# Substitutions in a minibinder against DNA polymerase III subunit tau

The surface that the binder covered on the tau subunit of DNA polymerase III was built mostly from helices, together with several loops and a short piece of strand. It mixed aromatic and aliphatic side chains with acidic and basic ones. The binder was a 93-residue helical miniprotein, and each mutant was made from, and compared with, the running best. All structures and binding outcomes were computational estimates, and none was measured.

Target sequence: MPWRSVRGHDRVVESLRSAVRSGRLPHALLFVGPEGVGKKTFALTLAQALLCEERPESDLEPCGACAGCVQVEAGTHPDLIVAGRPEDKQELPIKVIRDLCDEFGLKPARGLRKVAVVDDVDSMNDEAANAFLKTLEEPPPGAVLILIGTAAEQQLETVVSRCQVVRFDPLAPDELATLLLEKGVASDMAEALNLASLADGSVGRAVGLADPDLGRYRRDLIDGLCGDRGFDPAEQVKRLDAFAKQAGKEASAQRRRVRLMVWEMARLFRGVLWQTAGLEPPSPDPDDRRAIARLAERLEPEDVFILADRAMEADFHLQRNLYMALVLESLFHDLAKVINPRSRG

Starting binder: SEEEKQAERKKLFRTGGKAALNMSKFHPYNKKANKISYEILALIKEALSTDSKKEQKKLAKKILKKAEELAKVIPHDKDVEQLKNMAKKVMSL

Predicted structure:
């Protein structure tokens, strides 16, 4: 059943169910939270529940079998509009938003609701975001607009103020592990728990990390950064580039591999910050704990923040399709300046 | 007893540290928010390294001020509100 496929957000479901039962479901929702925690799947399940022909809307429980539910799952429901940033674009185009708003304003074809889901609203420029304002101020009767992003502060205040902000937290490790088993991403609970410990509450990251070549390379990368004599930044760029190319010829697949490893470096550095603050790092992996301890002995907390911030800056550049070789060369150079022992001379 | 209150204050500071570290998960590219979160972590480290009730309460007051700044940068954030509430609890113990 559809809600079971979005485990870990039961409080959000209960809140929305209560709103529907009381007639207070907002016309606009802004879903925020980290990439890969299930926001889009949740939005589509909500749409399915609102468009279900068999179960009462007040249950907020799609039947999964009626024509409406099947059409939502297939992406063909006439009263469901789904839009997002095209894979090859850096921004969500304003034409996509304008076309969506025009269609959203038409009467529903089958029932009382029209539902629009707009993914990756972080990638809207101000002009595209402003295109929503008339729709938000004068919503069609019974219509529901769901905007999906990572953070409310990435949106115009005028858009945010007209939405109910709904926060999606990272999944708890046990919930994530259970979901990975159910999805067949992990073959047993031990694998599922290991993936969950590395994925930081993100289903999407766990799916990416299920590649066993990634696990082996990840260990080599972390060990390489923590060497007593430092690391050669040019050599690390070569290794990561070669690892990315093993994903095949598709630039997007190579870029996803690189982003996963950059994110793993950021996670390592956040673990070091955790330890330098006197807190126990959350990782259960003994090798990761040893790497964290080693770096914490060598680095001041401000230096570790610089490392974490620098890794996230590189991830942003990769997400925005900047030239990967230059991003990596700059990143490892800057990491080496902080991590490598300084010589006198 | 004061020993129990001391343990509770340190527990609260550790909980705040976890919330501050998690900001990069929700706001990975918000440089201003992450800088304020780092400043909060530095205050928490200082608070965990002292047994002085007076110093811990002084540091909690500084943390509250930083959390109020953070709330202006990332409105609608539950972890920021939790940081504020934890700082207030430390000051009341």
């Amino acid at each position: 059943m559809p809600w079971r496929s979005v485990r870990g957000h039961d409080r959000v479901v209960e809140s929305l169910r209560s709103a529907v039962r009381s007639g207070r479901l907002p016309h606009a929702l802004l879903f925020v939270g980290p990439e890969g925690v299930g926001k889009k799947t949740f939005a589509l399940t909500l749409a399915q529940a609102l468009l279900c022909e068999e179960r009462p809307e007040s249950d907020l429980e799609p039947c999964g079998a009626c024509a409406g539910c099947v059409q939502v799952e297939a992406g063909t429901h006439p009263d469901l509009i789904v839009a997002g940033r095209p894979e090859d674009k850096q921004e969500l185009p304003i034409k996509v938003i304008r076309d969506l708003c025009d269609e959203f304003g038409l009467k529903p074809a089958r029932g009382l609701r029209k539902v629009a889901v707009v993914d990756d609203v972080d990638s809207m420029n101000d002009e595209a975001a402003n295109a929503f304002l008339k729709t938000l101020e004068e919503p069609p009767p019974g219509a529901v607009l769901i905007l999906i992003g990572t953070a409310a502060e990435q949106q115009l205040e005028t858009v945010v103020s007209r939405c109910q902000v709904v926060r999606f937290d990272p999944l708890a490790p046990d919930e994530l592990a259970t979901l990975l088993l159910e999805k067949g991403v992990a073959s047993d609970m031990a694998e599922a728990l290991n993936l969950a410990s590395l994925a930081d509450g993100s289903v999407g990251r766990a799916v990416g990390l299920a590649d066993p070549d990634l696990g082996r390379y990840r260990r080599d990368l972390i060990d390489g950064l923590c060497g007593d004599r430092g690391f050669d930044p040019a050599e690390q760029v070569k290794r990561l580039d070669a690892f990315a190319k093993q994903a095949g010829k598709e630039a997007s697949a190579q870029r996803r591999r690189v982003r996963l490893m950059v994110w793993e470096m950021a996670r390592l550095f956040r673990g070091v910050l955790w330890q330098t603050a006197g807190l126990e790092p959350p990782s259960p992996d003994p090798d990761d704990r040893r790497a964290i301890a080693r770096l914490a002995e060598r680095l001041e907390p401000e230096d570790v923040f610089i490392l974490a911030d620098r890794a996230m800056e590189a991830d942003f550049h990769l997400q925005r399709n900047l030239y990967m070789a230059l991003v990596l060369e700059s990143l490892f150079h800057d990491l080496a300046k902080v991590i490598n022992p300084r010589s006198r001379g | 007893s004061e020993e129990e209150k001391q343990a509770e204050r340190k527990k609260l500071f550790r909980t705040g540290g976890k919330a501050a570290l998690n900001m990069s998960k929700f706001h990975p590219y918000n440089k201003k928010a992450n800088k304020i979160s780092y400043e909060i972590l530095a205050l928490i480290k200082e608070a965990l390294s002292t047994d002085s009730k007076k110093e811990q309460k002084k540091l909690a007051k500084k943390i509250l001020k930083k959390a109020e700044e953070l709330a202006k940068v990332i409105p609608h954030d539950k972890d920021v509100e939790q940081l504020k509430n934890m700082a207030k609890k430390v000051m009341s113990l």

## 1. D79Q

The first mutant altered D79 in binder helix 4, which formed a salt bridge with R167 on a target strand. Its predicted interface was worse than that of the starting design, which remained the running best. The complex could no longer be modelled with confidence. Glutamine is longer than aspartate and uncharged, so the starting design may have relied on this charge pair.

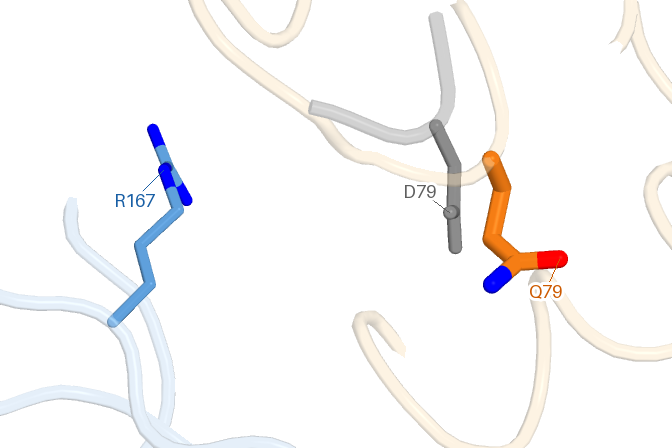
D79Q beside target R167, with the old side chain in gray, the new one in orange and target residues in blue. The close-ups each come from a single predicted structure, whose polar contacts are dashed; only those that persist from model to model count as bonds in the text.

## 2. Y38K

Y38, in binder helix 2, lay against target F305. Relative to the running best, Y38K made a poorer predicted binder and was discarded. No reliable placement emerged for the mutant. A flexible, charged lysine was probably a weak replacement for a broad ring beside a phenylalanine.

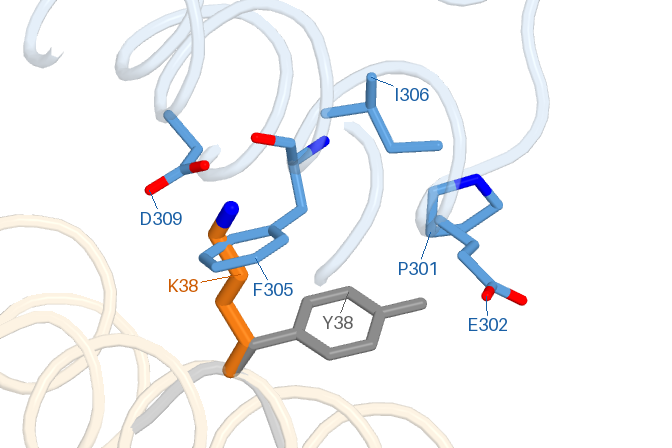
Y38K, overlaid on the earlier design's pose, near target P301, E302, F305, I306 and D309.

## 3. F26W and Y38V

F26, in binder helix 1, touched target P34, R167, D169 and P170, while Y38 rested on target F305. The computed consequence of F26W and Y38V for complex formation was a loss, and neither was kept. The binding mode was again uncertain. Tryptophan may have crowded its site, or valine may have been too short to reach F305, but the two effects could not be separated.

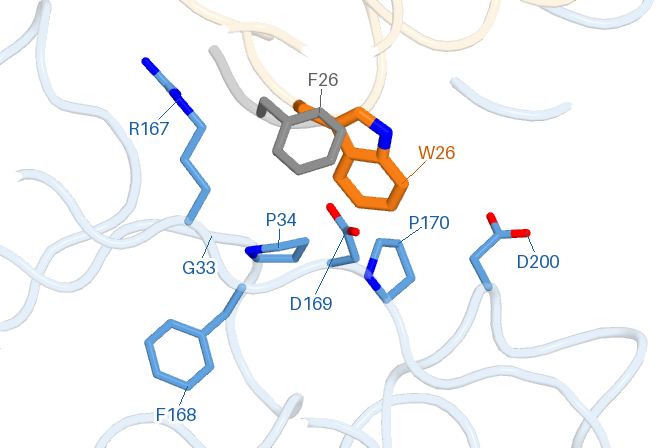
F26W among target P34, R167, D169, P170 and D200.

## 4. L21M

L21, in binder helix 1, contacted target W274. In the predictions, L21M seemed to help binding, and the mutant became the running best. Methionine retained the W274 contact, binder S24 came against target R270, and binder N30 lost its hydrogen bond and packing with target E153. The longer, unbranched side chain may have adapted better to the tryptophan ring.

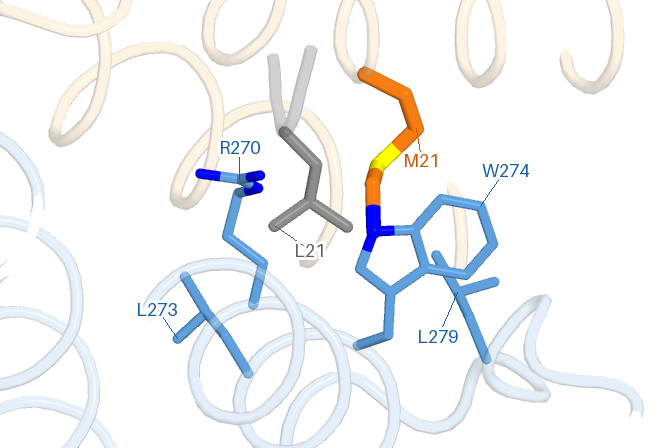
L21M near target R270, L273, W274 and L279.

## 5. F26Y and K31F

This mutant combined F26Y, at the ring lying against target P34, R167, D169 and P170, with K31F in binder helix 2, where the lysine formed a salt bridge with target D309. The predicted interface was far worse than that of the running best, and the pair was dropped. No dependable model of the complex was obtained. Replacing a charge partner of D309 with a hydrophobic ring was a plausible cause, although this mutant alone could not assign the effect.

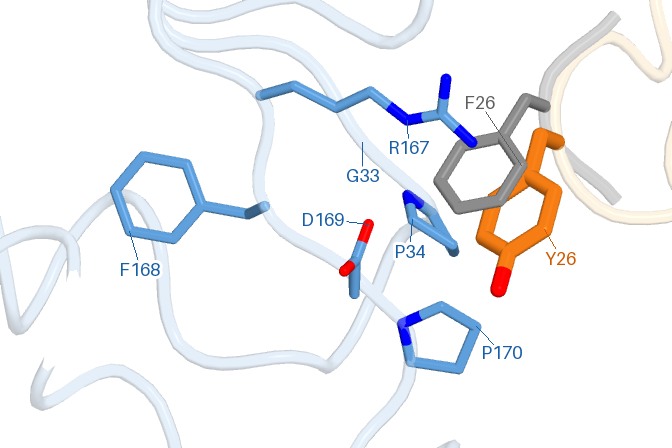
F26Y, from the double mutant, with target P34, R167, D169 and P170.

## 6. F26Y

F26Y was next made alone, at the same site beside target P34, R167, D169 and P170. Relative to the running best, it gave a better predicted binder and was carried forward. Tyrosine kept all four contacts and added a hydrogen bond to D169, while binder N30 regained its hydrogen bond to target E153. A hydroxyl on the existing ring apparently suited this partly polar site. The result also pointed to K31F as the damaging substitution in the preceding mutant.

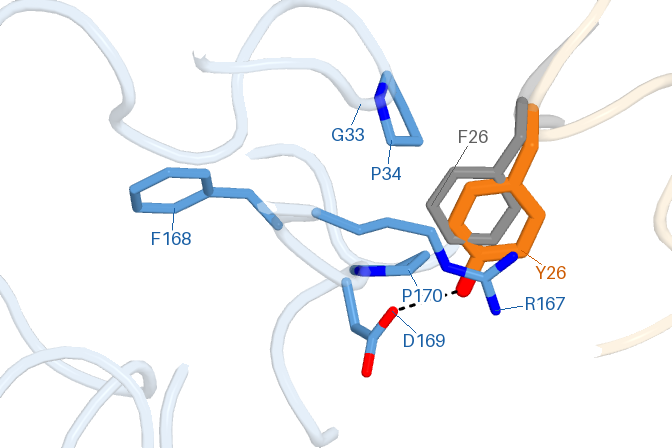
F26Y, as a single substitution, with target P34, R167, D169 and P170.

## 7. K25I and A42L

In the running best, K25 of binder helix 1 touched target P170, and A42 of helix 2 had no consistent contact with the target. The computed effect of K25I and A42L on complex formation was a gain, and both were retained. I25 lay against target P34 as well as P170, whereas L42 only grazed target P301. Both substitutions offered more nonpolar surface to proline rings, which may explain the gain, but neither was tested alone.

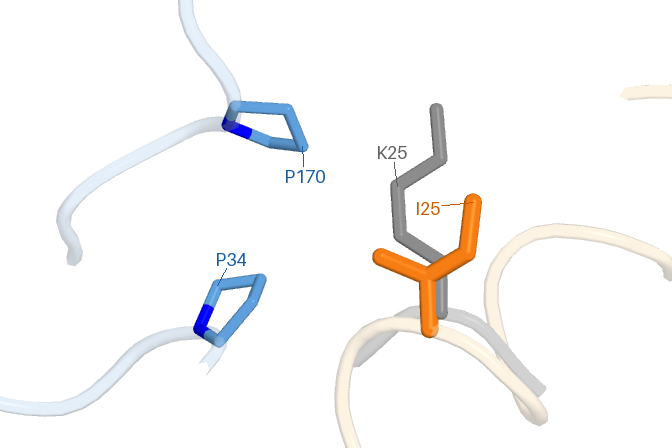
K25I beside target P34 and P170.

## 8. K45F

K45, in binder helix 2, lay along target T276 and A277. K45F seemed to hurt predicted binding and was not kept. Phenylalanine touched target A277 and G278 but no longer T276. Elsewhere, binder P28 and L42 gained contacts with target T150 and A277 respectively. However, binder K31 lost a salt bridge to target E313, and binder Y38 lost a hydrogen bond to the backbone of target E302. The ring may have shifted helix 2 at the expense of these polar contacts.

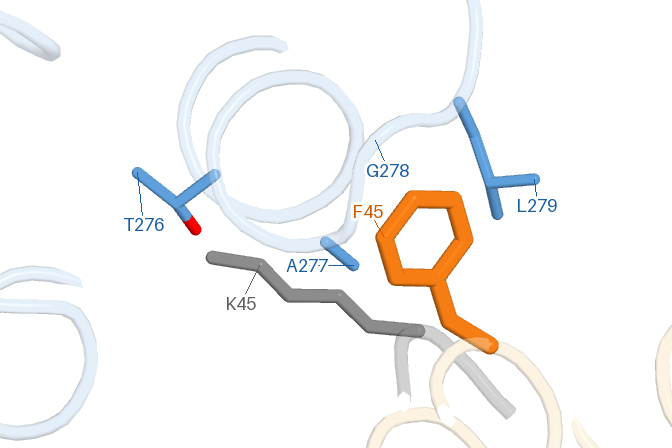
K45F near target T276, A277, G278 and L279.

## 9. H76D

H76, in a binder loop, made no persistent contact with the target. With H76D, the predicted interface was better than that of the running best, which this mutant replaced. D76 itself only brushed target R167. Binder I25 gained a contact with target D200, binder P28 met target M312, and binder K78 formed a salt bridge with target D169. Meanwhile, binder Y26 lost its contacts with R167 and D169, including the hydrogen bond. The benefit was probably indirect, with a smaller loop residue allowing the binder to settle differently.

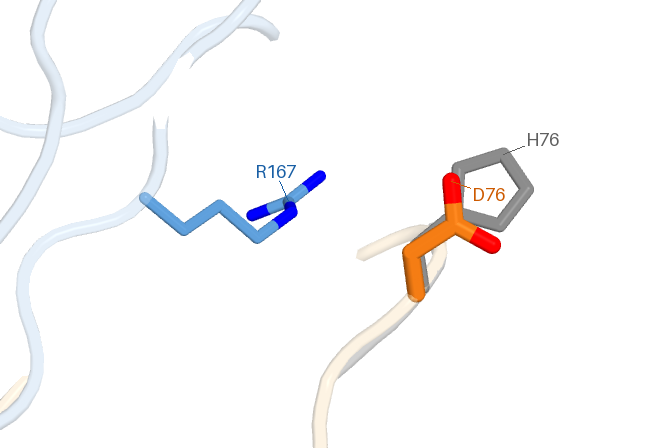
H76D near target R167, with the old binder overlaid on the new pose.

## 10. N34G

N34, in binder helix 2, made only marginal contact with target F305. Relative to the running best, N34G made a much poorer predicted binder and was rejected. The mutant could not be placed reliably on the target. So light a contact did not explain so large a loss. Glycine tends to destabilize helices, and may have loosened the segment that presented binder K31 and Y38.

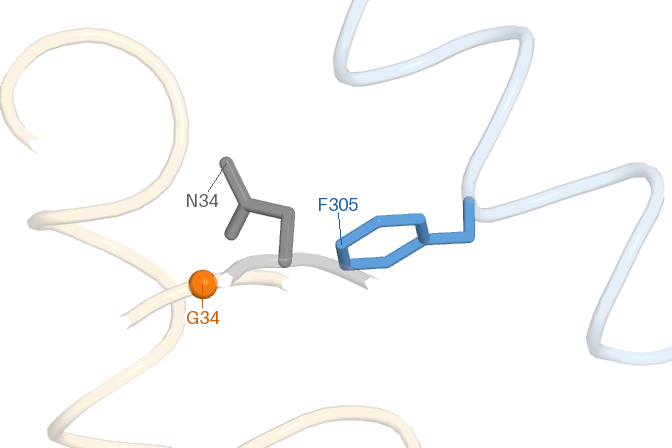
N34G beside target F305.

## 11. M21L and S24D

In binder helix 1, M21 now contacted target R270, L273 and W274, while S24 lightly touched R270. The computed consequence of M21L and S24D was a large loss in complex formation, and the running best was unchanged. L21 kept L273 and W274 but lost R270, which formed a salt bridge with D24. Binder Y26 returned to target R167 and D169, and binder I25 to target P34, but the I25 contact with target D200 and the P28 contact with target M312 disappeared. The new salt bridge evidently did not offset the other changes. Leucine had already fared worse than methionine here, although the share due to each substitution remained unknown.

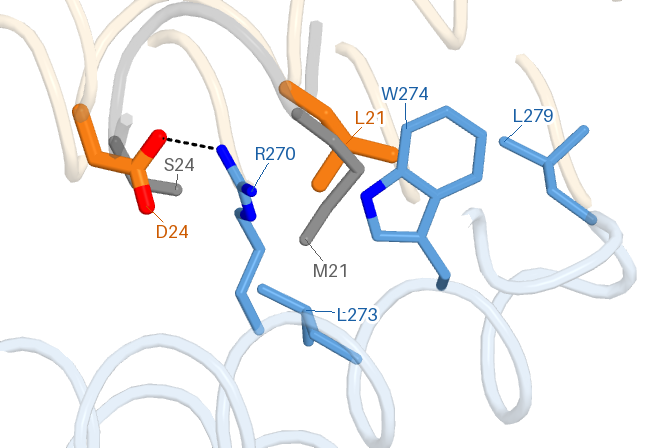
M21L and S24D with target R270, L273, W274 and L279.

## 12. L41I

L41, in binder helix 2, sat against target L273 and A277. L41I seemed not to matter for predicted binding, and leucine was retained. Isoleucine touched the same two residues more lightly, suggesting that this nonpolar patch tolerated a change in branching.

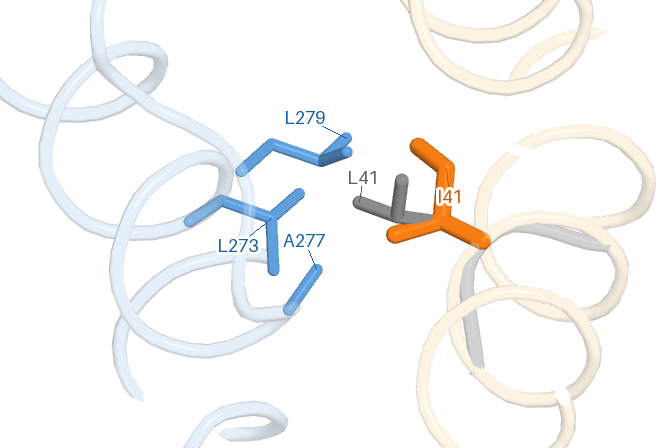
L41I near target L273, A277 and L279.

## 13. D76Y

D76, in the binder loop, lay just within reach of target R167. The predicted interface of D76Y was far worse than that of the running best, and the mutant was set aside. Tyrosine found no stable partner on the target. Binder Y26 regained target R167 and its hydrogen bond to D169, and binder H27 formed a hydrogen bond to target E153. As in mutant 11, however, binder I25 and P28 lost target D200 and M312. Like the original histidine, a ring here seemed to favor a less productive seating of the binder.

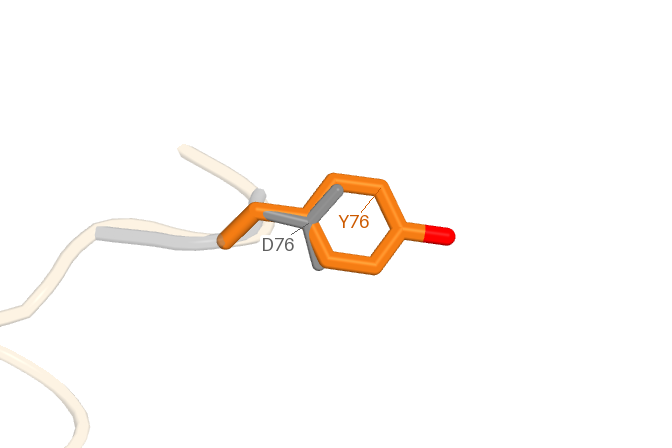
D76Y, with the old binder overlaid on the new pose and no target residue near enough to be drawn.

## 14. D76G

D76G removed the same aspartate side chain from the vicinity of target R167. Relative to the running best, it made a roughly equivalent predicted binder, and aspartate stayed. Glycine likewise only skimmed R167. The negative charge therefore appeared dispensable, and the benefit of H76D more likely came from removing bulk.

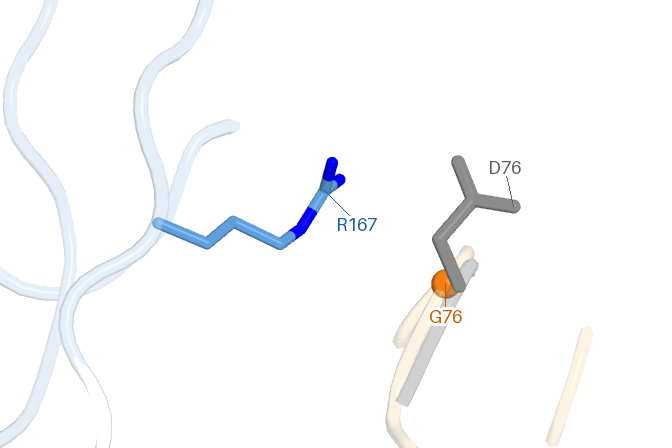
D76G beside target R167.

## 15. K45L

Besides touching target T276 and A277, binder K45 donated a hydrogen bond to the T276 backbone in the running best. The computed effect of K45L on complex formation was a large loss, and lysine was kept. Leucine contacted only A277, and binder K35 lost its contact with target F305. Neither leucine nor phenylalanine can donate a side-chain hydrogen bond, so the site probably needed a long residue with a polar tip.

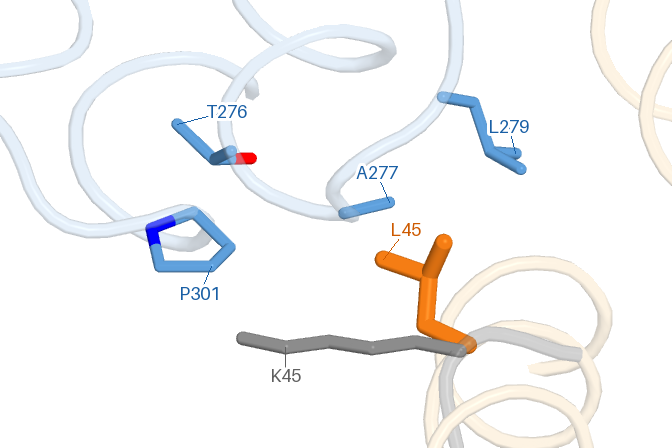
K45L near target T276, A277, L279 and P301.

## The resulting design and what the target favored

The best design overall was mutant 9, which carried L21M, K25I, F26Y, A42L and H76D. It was predicted to bind far better than the starting design, and its interface was modelled with confidence.

Final binder: SEEEKQAERKKLFRTGGKAAMNMSIYHPYNKKANKISYEILLLIKEALSTDSKKEQKKLAKKILKKAEELAKVIPDDKDVEQLKNMAKKVMSL

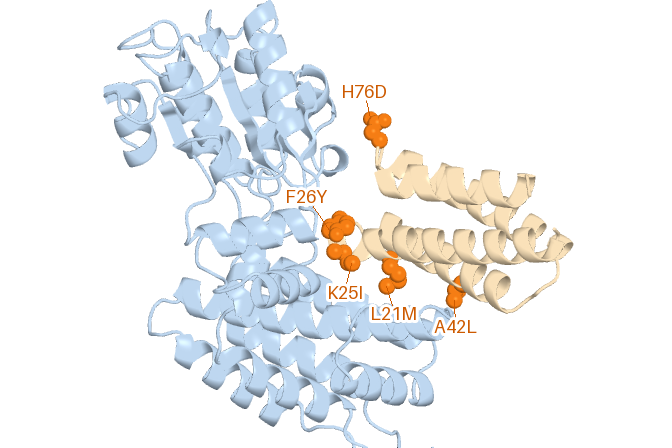
The final complex, with the target in pale blue, the binder in pale orange and the side chains that differ from the start as orange spheres.

In binder helix 1, the predictions favored methionine at position 21 against target R270, L273 and W274, and tyrosine at 26 against target P34 and P170. Isoleucine at 25 was favored, though tested only together with leucine at 42. In the following loop, binder P28 contacted target W263 and M312, while binder Y29 covered target M312 and F316 and formed hydrogen bonds with R259 and D315. Neither position was varied.

In helix 2, the predictions favored lysine at 31 for target D309 and E313, tyrosine at 38 against target F305, and leucine or isoleucine at 41 against target L273 and A277. Position 45 did best with a lysine able to reach the backbone of target T276. Near target R167, they favored a small residue at binder position 76 and, at least in the starting design, aspartate at 79.

The changes to avoid were hydrophobic replacements for binder K31 or K45, loss of the ring at 38, glycine at 34 and a bulky ring at 76. An added hydrogen bond or salt bridge did not guarantee a predicted gain, particularly when the binder lost its contacts with target D200 and M312.